# A nanobody against the helix and edge of a DUF2188 domain

A phenylalanine stood out at this site, on a helix otherwise rich in small and acidic residues, beside a strand leading into the C-terminal tail. The target was a DUF2188 domain-containing protein from Actinomycetes, and the binder was a nanobody. Nothing here was made or assayed; structures and binding effects alike were computed.

Target: MPGRPDPAGTSEGPAGGAAADAPWTWRYETADGHVTGHSETFDSQSDAETWLGTEFEDLLEHGVDKVTLLEGERVAYGMSLHES

Starting nanobody: QVQLVESGGGLVQAGGSLRLSCAASGYTSSINNIGWYRQAPGKERELVAGINSRSGNTYYADSVKGRFTISRDNAKNTVYLQMNSLKPEDTAVYYCAALVFTYPIKRYWGQGTQVTVSS

Numbering ran sequentially along each chain, not by an antibody scheme. At the start, the nanobody's CDR2 lay against target Ser46, Asp47, Glu49, Thr50 and Thr54. Its CDR3 reached from the helix, around target Phe56, to Met79, Ser80 and the tail. Every change was made in the nanobody, and each design was compared with the incumbent, the best so far.

## The helix face

The first design put arginine in place of Tyr59 and glycine in place of Arg107, and it ranked lower. No reliable pose emerged. Tyr59 had rested on target Thr50 and Thr54, while Arg107 had covered Phe56 and formed salt bridges with Glu57 and Glu83. Either loss could have mattered.

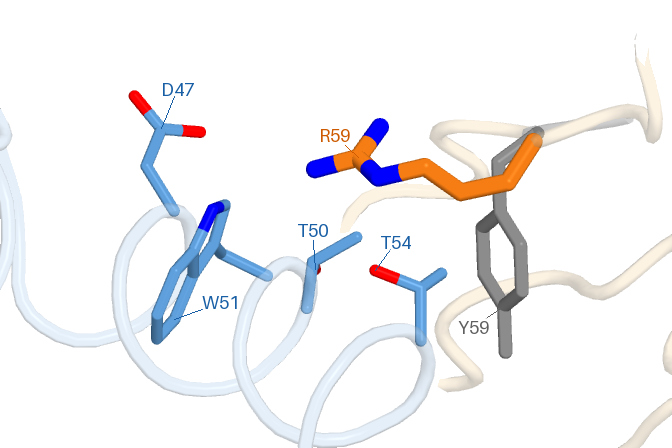
Arginine (orange) in place of Tyr59 (gray), overlaid on the earlier pose, with target Thr50 and Thr54 in blue. Each close-up shows one of several predicted models, with close polar atoms joined by dashes; the text follows the consensus of the predictions, so the two can differ.

With leucine in place of Asn33, computed binding went up. The CDR1 asparagine had only grazed the helix, whereas leucine packed against target Thr50, probably suiting its methyl group. That apparently outweighed losing the salt bridge from nanobody Arg54 to target Glu49. This design became the incumbent.

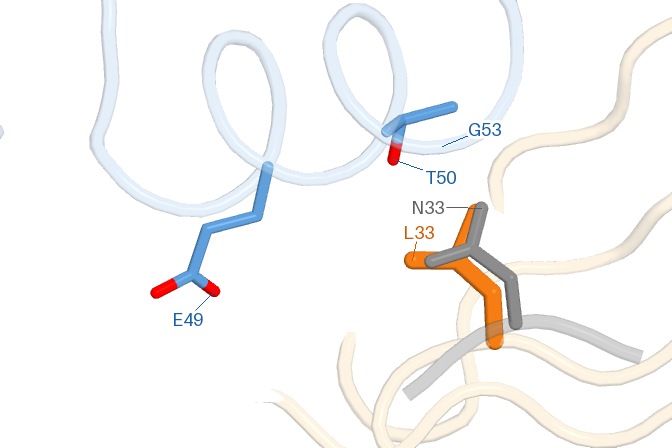
Leucine in place of Asn33, with target Glu49, Thr50 and Gly53.

## CDR3 between helix and strand

Lysine in place of Asn32, threonine in place of Leu33 and leucine in place of Ile105 together brought a large predicted loss. Ile105 had nestled among target Phe56, Met79, Leu81 and Glu83, its backbone hydrogen-bonded to Ser80. With no dependable pose, its replacement could not be separated from the CDR1 changes.

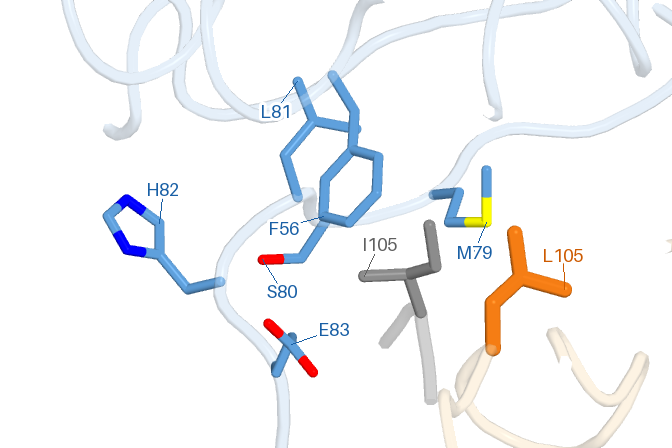
Leucine in place of Ile105, overlaid on the earlier pose, with target Phe56, Met79 and Leu81.

Valine in place of Phe101, with serine in place of Tyr103, ranked far lower. The phenylalanine had bridged target Glu49, Leu52 and Met79, and the tyrosine had lain along Gly78 to Ser80. Removing both rings plausibly left too little nonpolar surface, and the model found no convincing arrangement.

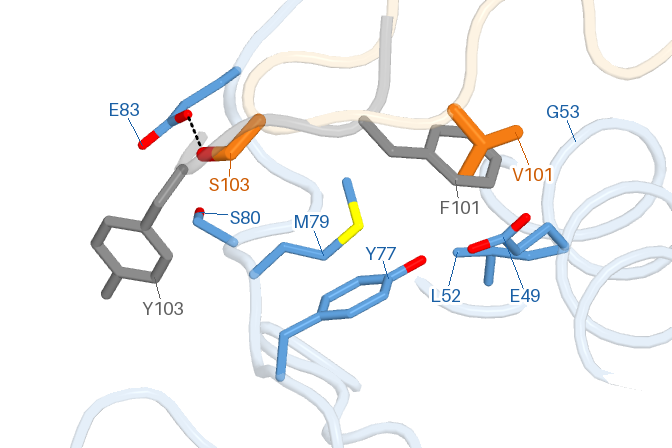
Valine in place of Phe101 and serine in place of Tyr103, with target Leu52, Met79 and Ser80.

Valine in place of Ile105, on its own, sent computed binding sharply down. The pose again became uncertain. Valine is just one carbon smaller, which suggested that this incumbent depended on a close fit between target Phe56 and Met79.

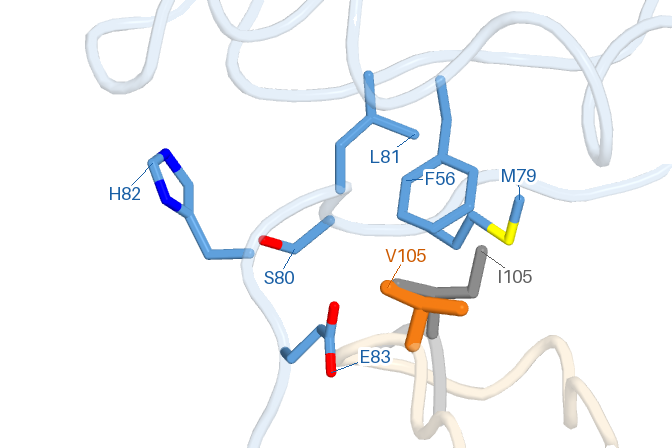
Valine in place of Ile105, with target Phe56, Met79 and Leu81.

## CDR2 and the target's tail

Next came glycine in place of Ser55, serine in place of Asn57 and asparagine in place of Pro104, for a large predicted gain. Gly55 gave up a hydrogen bond to target Ser46, but Ser57 settled against Ser46 and Asp47, hydrogen-bonding to Asp47 and Thr50. Asn104 bonded to target Ser80 and the His82 backbone, which proline could not do. Better polar pairing at both ends may have explained the result, and all three changes were kept.

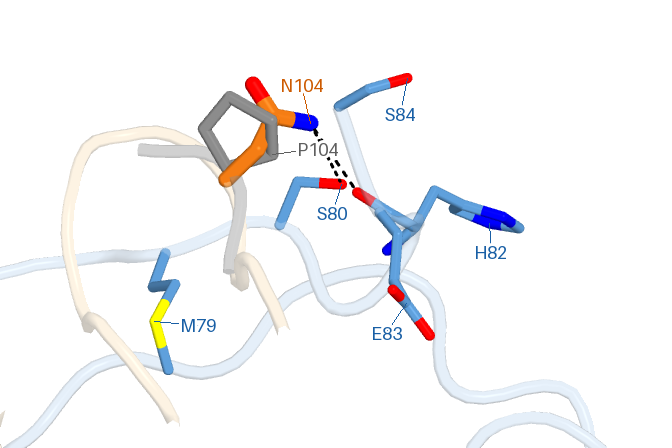
Asparagine in place of Pro104, with target Ser80, His82 and Ser84.

A design with histidine in place of Leu33, arginine in place of Ser57 and valine in place of Ile105 ranked lower. His33 touched target Thr50 and Gly53. Arg57 made a salt bridge to Asp47 but lacked the serine's contacts with Ser46 and Thr50. Valine here retained the isoleucine's partners, so its earlier effect seemed to depend on the surrounding sequence.

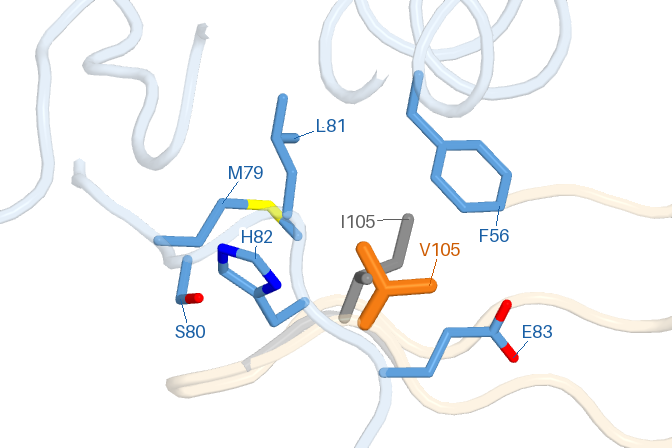
Valine in place of Ile105, with target Phe56, Met79 and Ser80.

Glycine in place of Ser57, alanine in place of Ile105 and methionine in place of Arg107 produced a large predicted loss. No trustworthy pose remained. Together they removed the hydroxyl facing target Asp47, most of the bulk against Met79 and the charge pairing with Glu57 and Glu83.

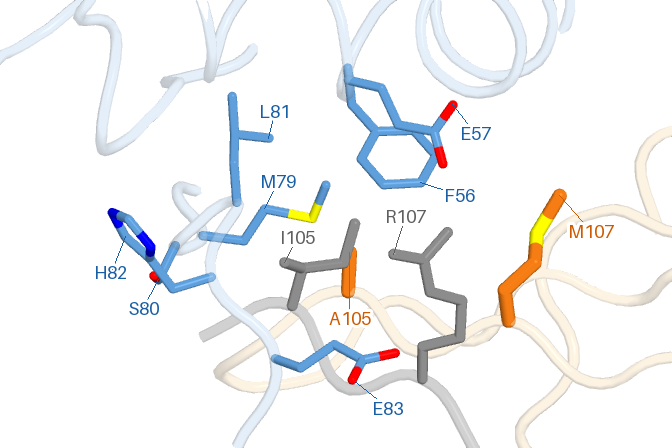
Alanine in place of Ile105 and methionine in place of Arg107, with target Phe56, Glu57, Met79 and Glu83.

Given glycine in place of Thr102 and arginine in place of Asn104, the nanobody ranked higher. Position 102 only skimmed target Gly78 and Met79, before and after. Arg104 kept the bond to the His82 backbone and lay along Ser80, Glu83 and Ser84. Its length and charge may have suited the acidic tail, though glycine could also have eased the loop's turn. Both passed into the incumbent.

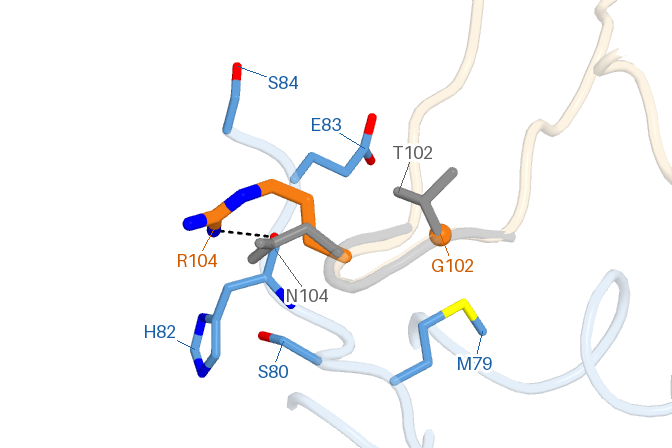
Arginine in place of Asn104 and glycine in place of Thr102, with target Met79, Ser80, His82 and Glu83.

## The surface around target Phe56

With asparagine in place of Phe101 and glutamate in place of Ile105, computed binding went down steeply. The complex could not be placed with confidence. Both original residues had packed against target Met79, and polar groups probably fitted poorly there, particularly a carboxylate near Glu83.

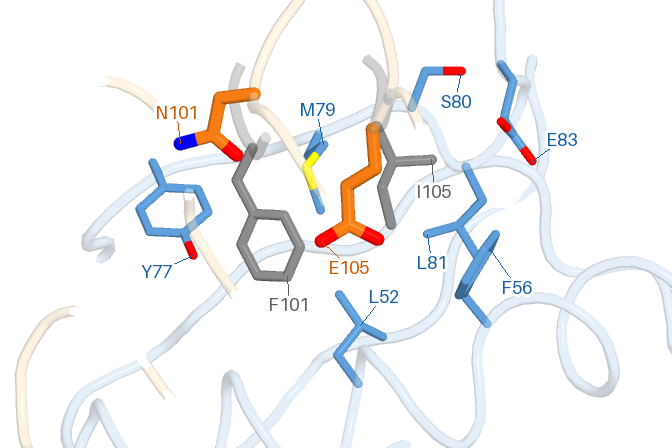
Asparagine in place of Phe101 and glutamate in place of Ile105, overlaid on the earlier pose, with target Leu52, Phe56 and Met79.

Serine in place of Asn52, phenylalanine in place of Leu99 and asparagine in place of Tyr103 gave a predicted gain. Phe99 met target Gly53 and Phe56 as leucine had, its ring perhaps better covering the space that glycine left open. Asn103 preserved a backbone hydrogen bond to target Ser80, so that bond needed no ring. Ser52 drew back from target Ser46, and nanobody Asn32 gained a hydrogen bond to Glu49. The three changes were carried forward.

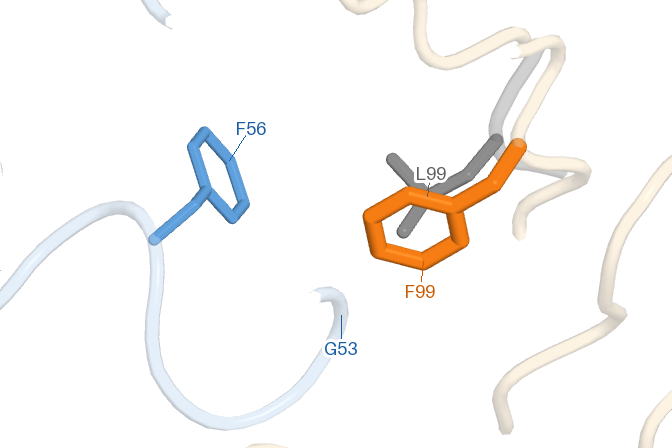
Phenylalanine in place of Leu99, with target Gly53 and Phe56.

The combination of isoleucine in place of Leu33, asparagine in place of Arg104 and serine in place of Arg107 ranked far lower. Ile33 still packed on target Thr50, but Asn104 held only the His82 backbone. Ser107 hydrogen-bonded to Glu83 without replacing the salt bridges or the contact with Phe56. Removing two positive charges beside an acidic surface was a likely cause.

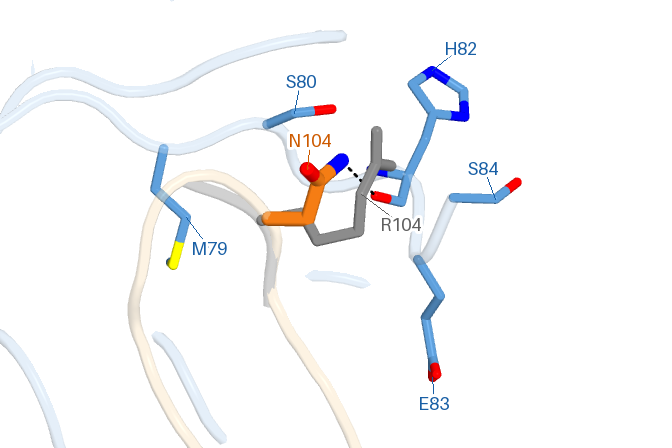
Asparagine in place of Arg104, with target Ser80, His82 and Ser84.

Tyrosine in place of Leu33, asparagine in place of Gly55 and methionine in place of Phe99 led to a large predicted loss. Tyr33 reached target Thr50 and Gly53, Met99 kept the ring's partners, and Asn55 bonded to Ser46. Nanobody Ser57, however, lost contacts with Ser46 and Asp47. Added bulk may have shifted CDR2, but the contacts did not explain so large a drop.

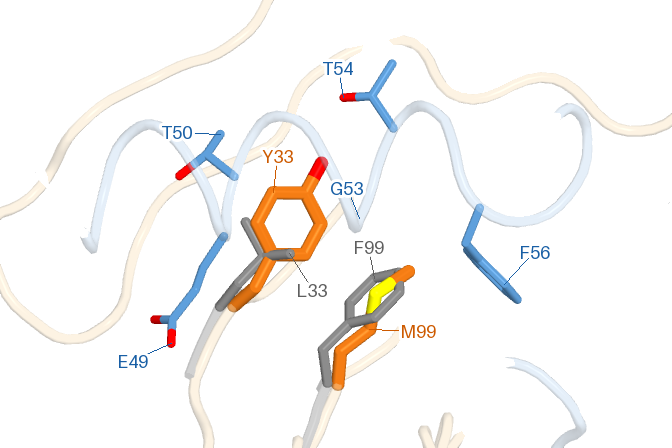
Tyrosine in place of Leu33 and methionine in place of Phe99, with target Thr50, Gly53 and Phe56.

Under asparagine in place of Ser52, serine in place of Gly102 and methionine in place of Arg107, computed binding went down. Asn52 gained a hydrogen bond to target Glu49, and Ser102 made little contact. Met107 still covered Phe56 but could form no salt bridges, hinting that arginine's charge mattered beyond its packing.

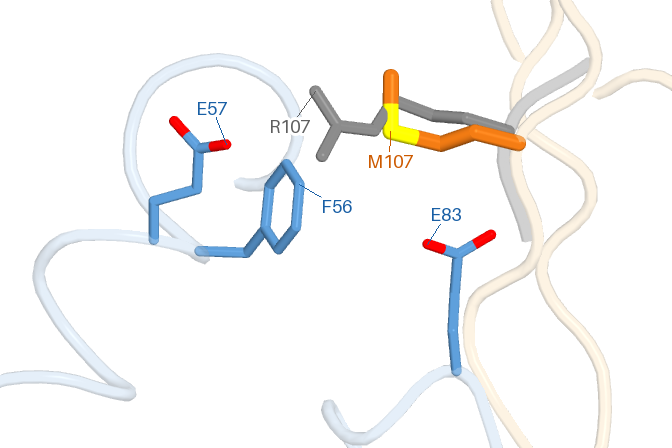
Methionine in place of Arg107, with target Phe56, Glu57 and Glu83.

Alanine in place of Phe99 ranked lower. The methyl group made no lasting contact with the target, leaving the ring's place against Gly53 and Phe56 empty. As a lone change, it supported the value of bulk there.

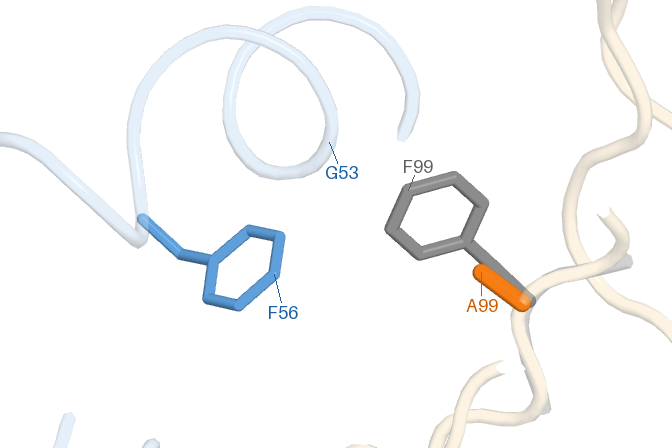
Alanine in place of Phe99, with target Gly53 and Phe56.

## The first turns of the helix

Asparagine in place of Leu33 and alanine in place of Ser57 yielded a predicted loss. Asn33 traded packing on target Thr50 for a hydrogen bond to the Glu49 backbone. Ala57 still touched Ser46 and Asp47 but had no hydroxyl to bond with them. Both probably contributed.

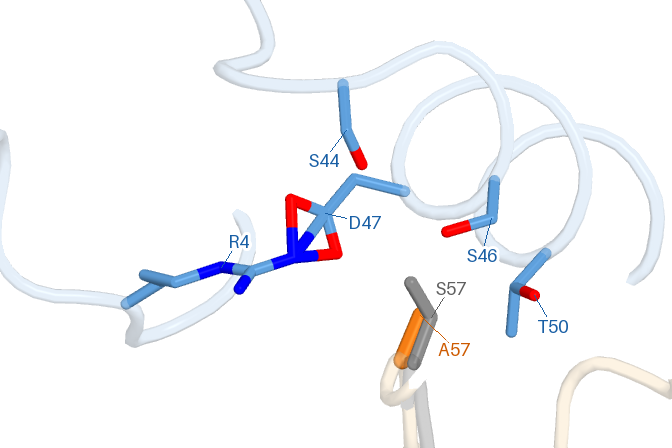
Alanine in place of Ser57, with target Ser46, Asp47 and Thr50.

## What the site favored

The best design carried Leu33, Ser52, Gly55, Ser57, Phe99, Gly102, Asn103 and Arg104. It ranked far higher than the start, with a confidently modelled interface.

Best design: QVQLVESGGGLVQAGGSLRLSCAASGYTSSINLIGWYRQAPGKERELVAGISSRGGSTYYADSVKGRFTISRDNAKNTVYLQMNSLKPEDTAVYYCAAFVFGNRIKRYWGQGTQVTVSS

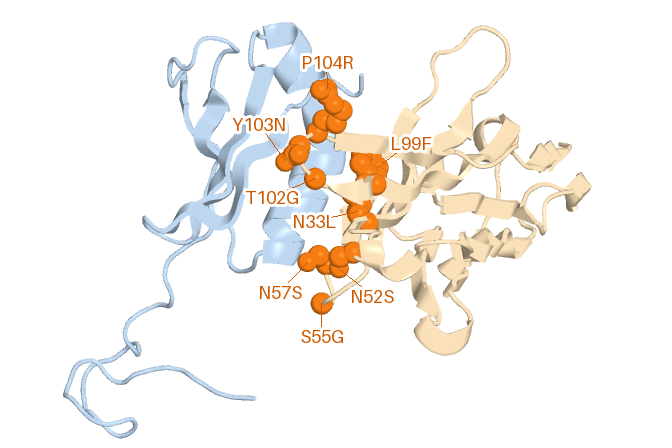
The whole complex, target pale blue and nanobody pale orange, with side chains differing from the start as orange spheres.

The predictions favored a nonpolar center on the nanobody: Phe99 over target Gly53 and Phe56, Phe101 against Leu52, Tyr77 and Met79, and Ile105 among Phe56, Met79 and Leu81. Along the helix, they favored Leu33 on target Thr50 and a small hydroxyl residue, Ser57, beside Ser46 and Asp47. At the other end, the backbones of nanobody positions 103 and 105 paired with target Ser80, Arg104 held the tail's backbone, and Arg107 met Glu57 and Glu83.

They argued against shrinking positions 99 or 105, making 101 or 105 polar, and removing the charge at 107, though only the shrinkages were tried as lone changes.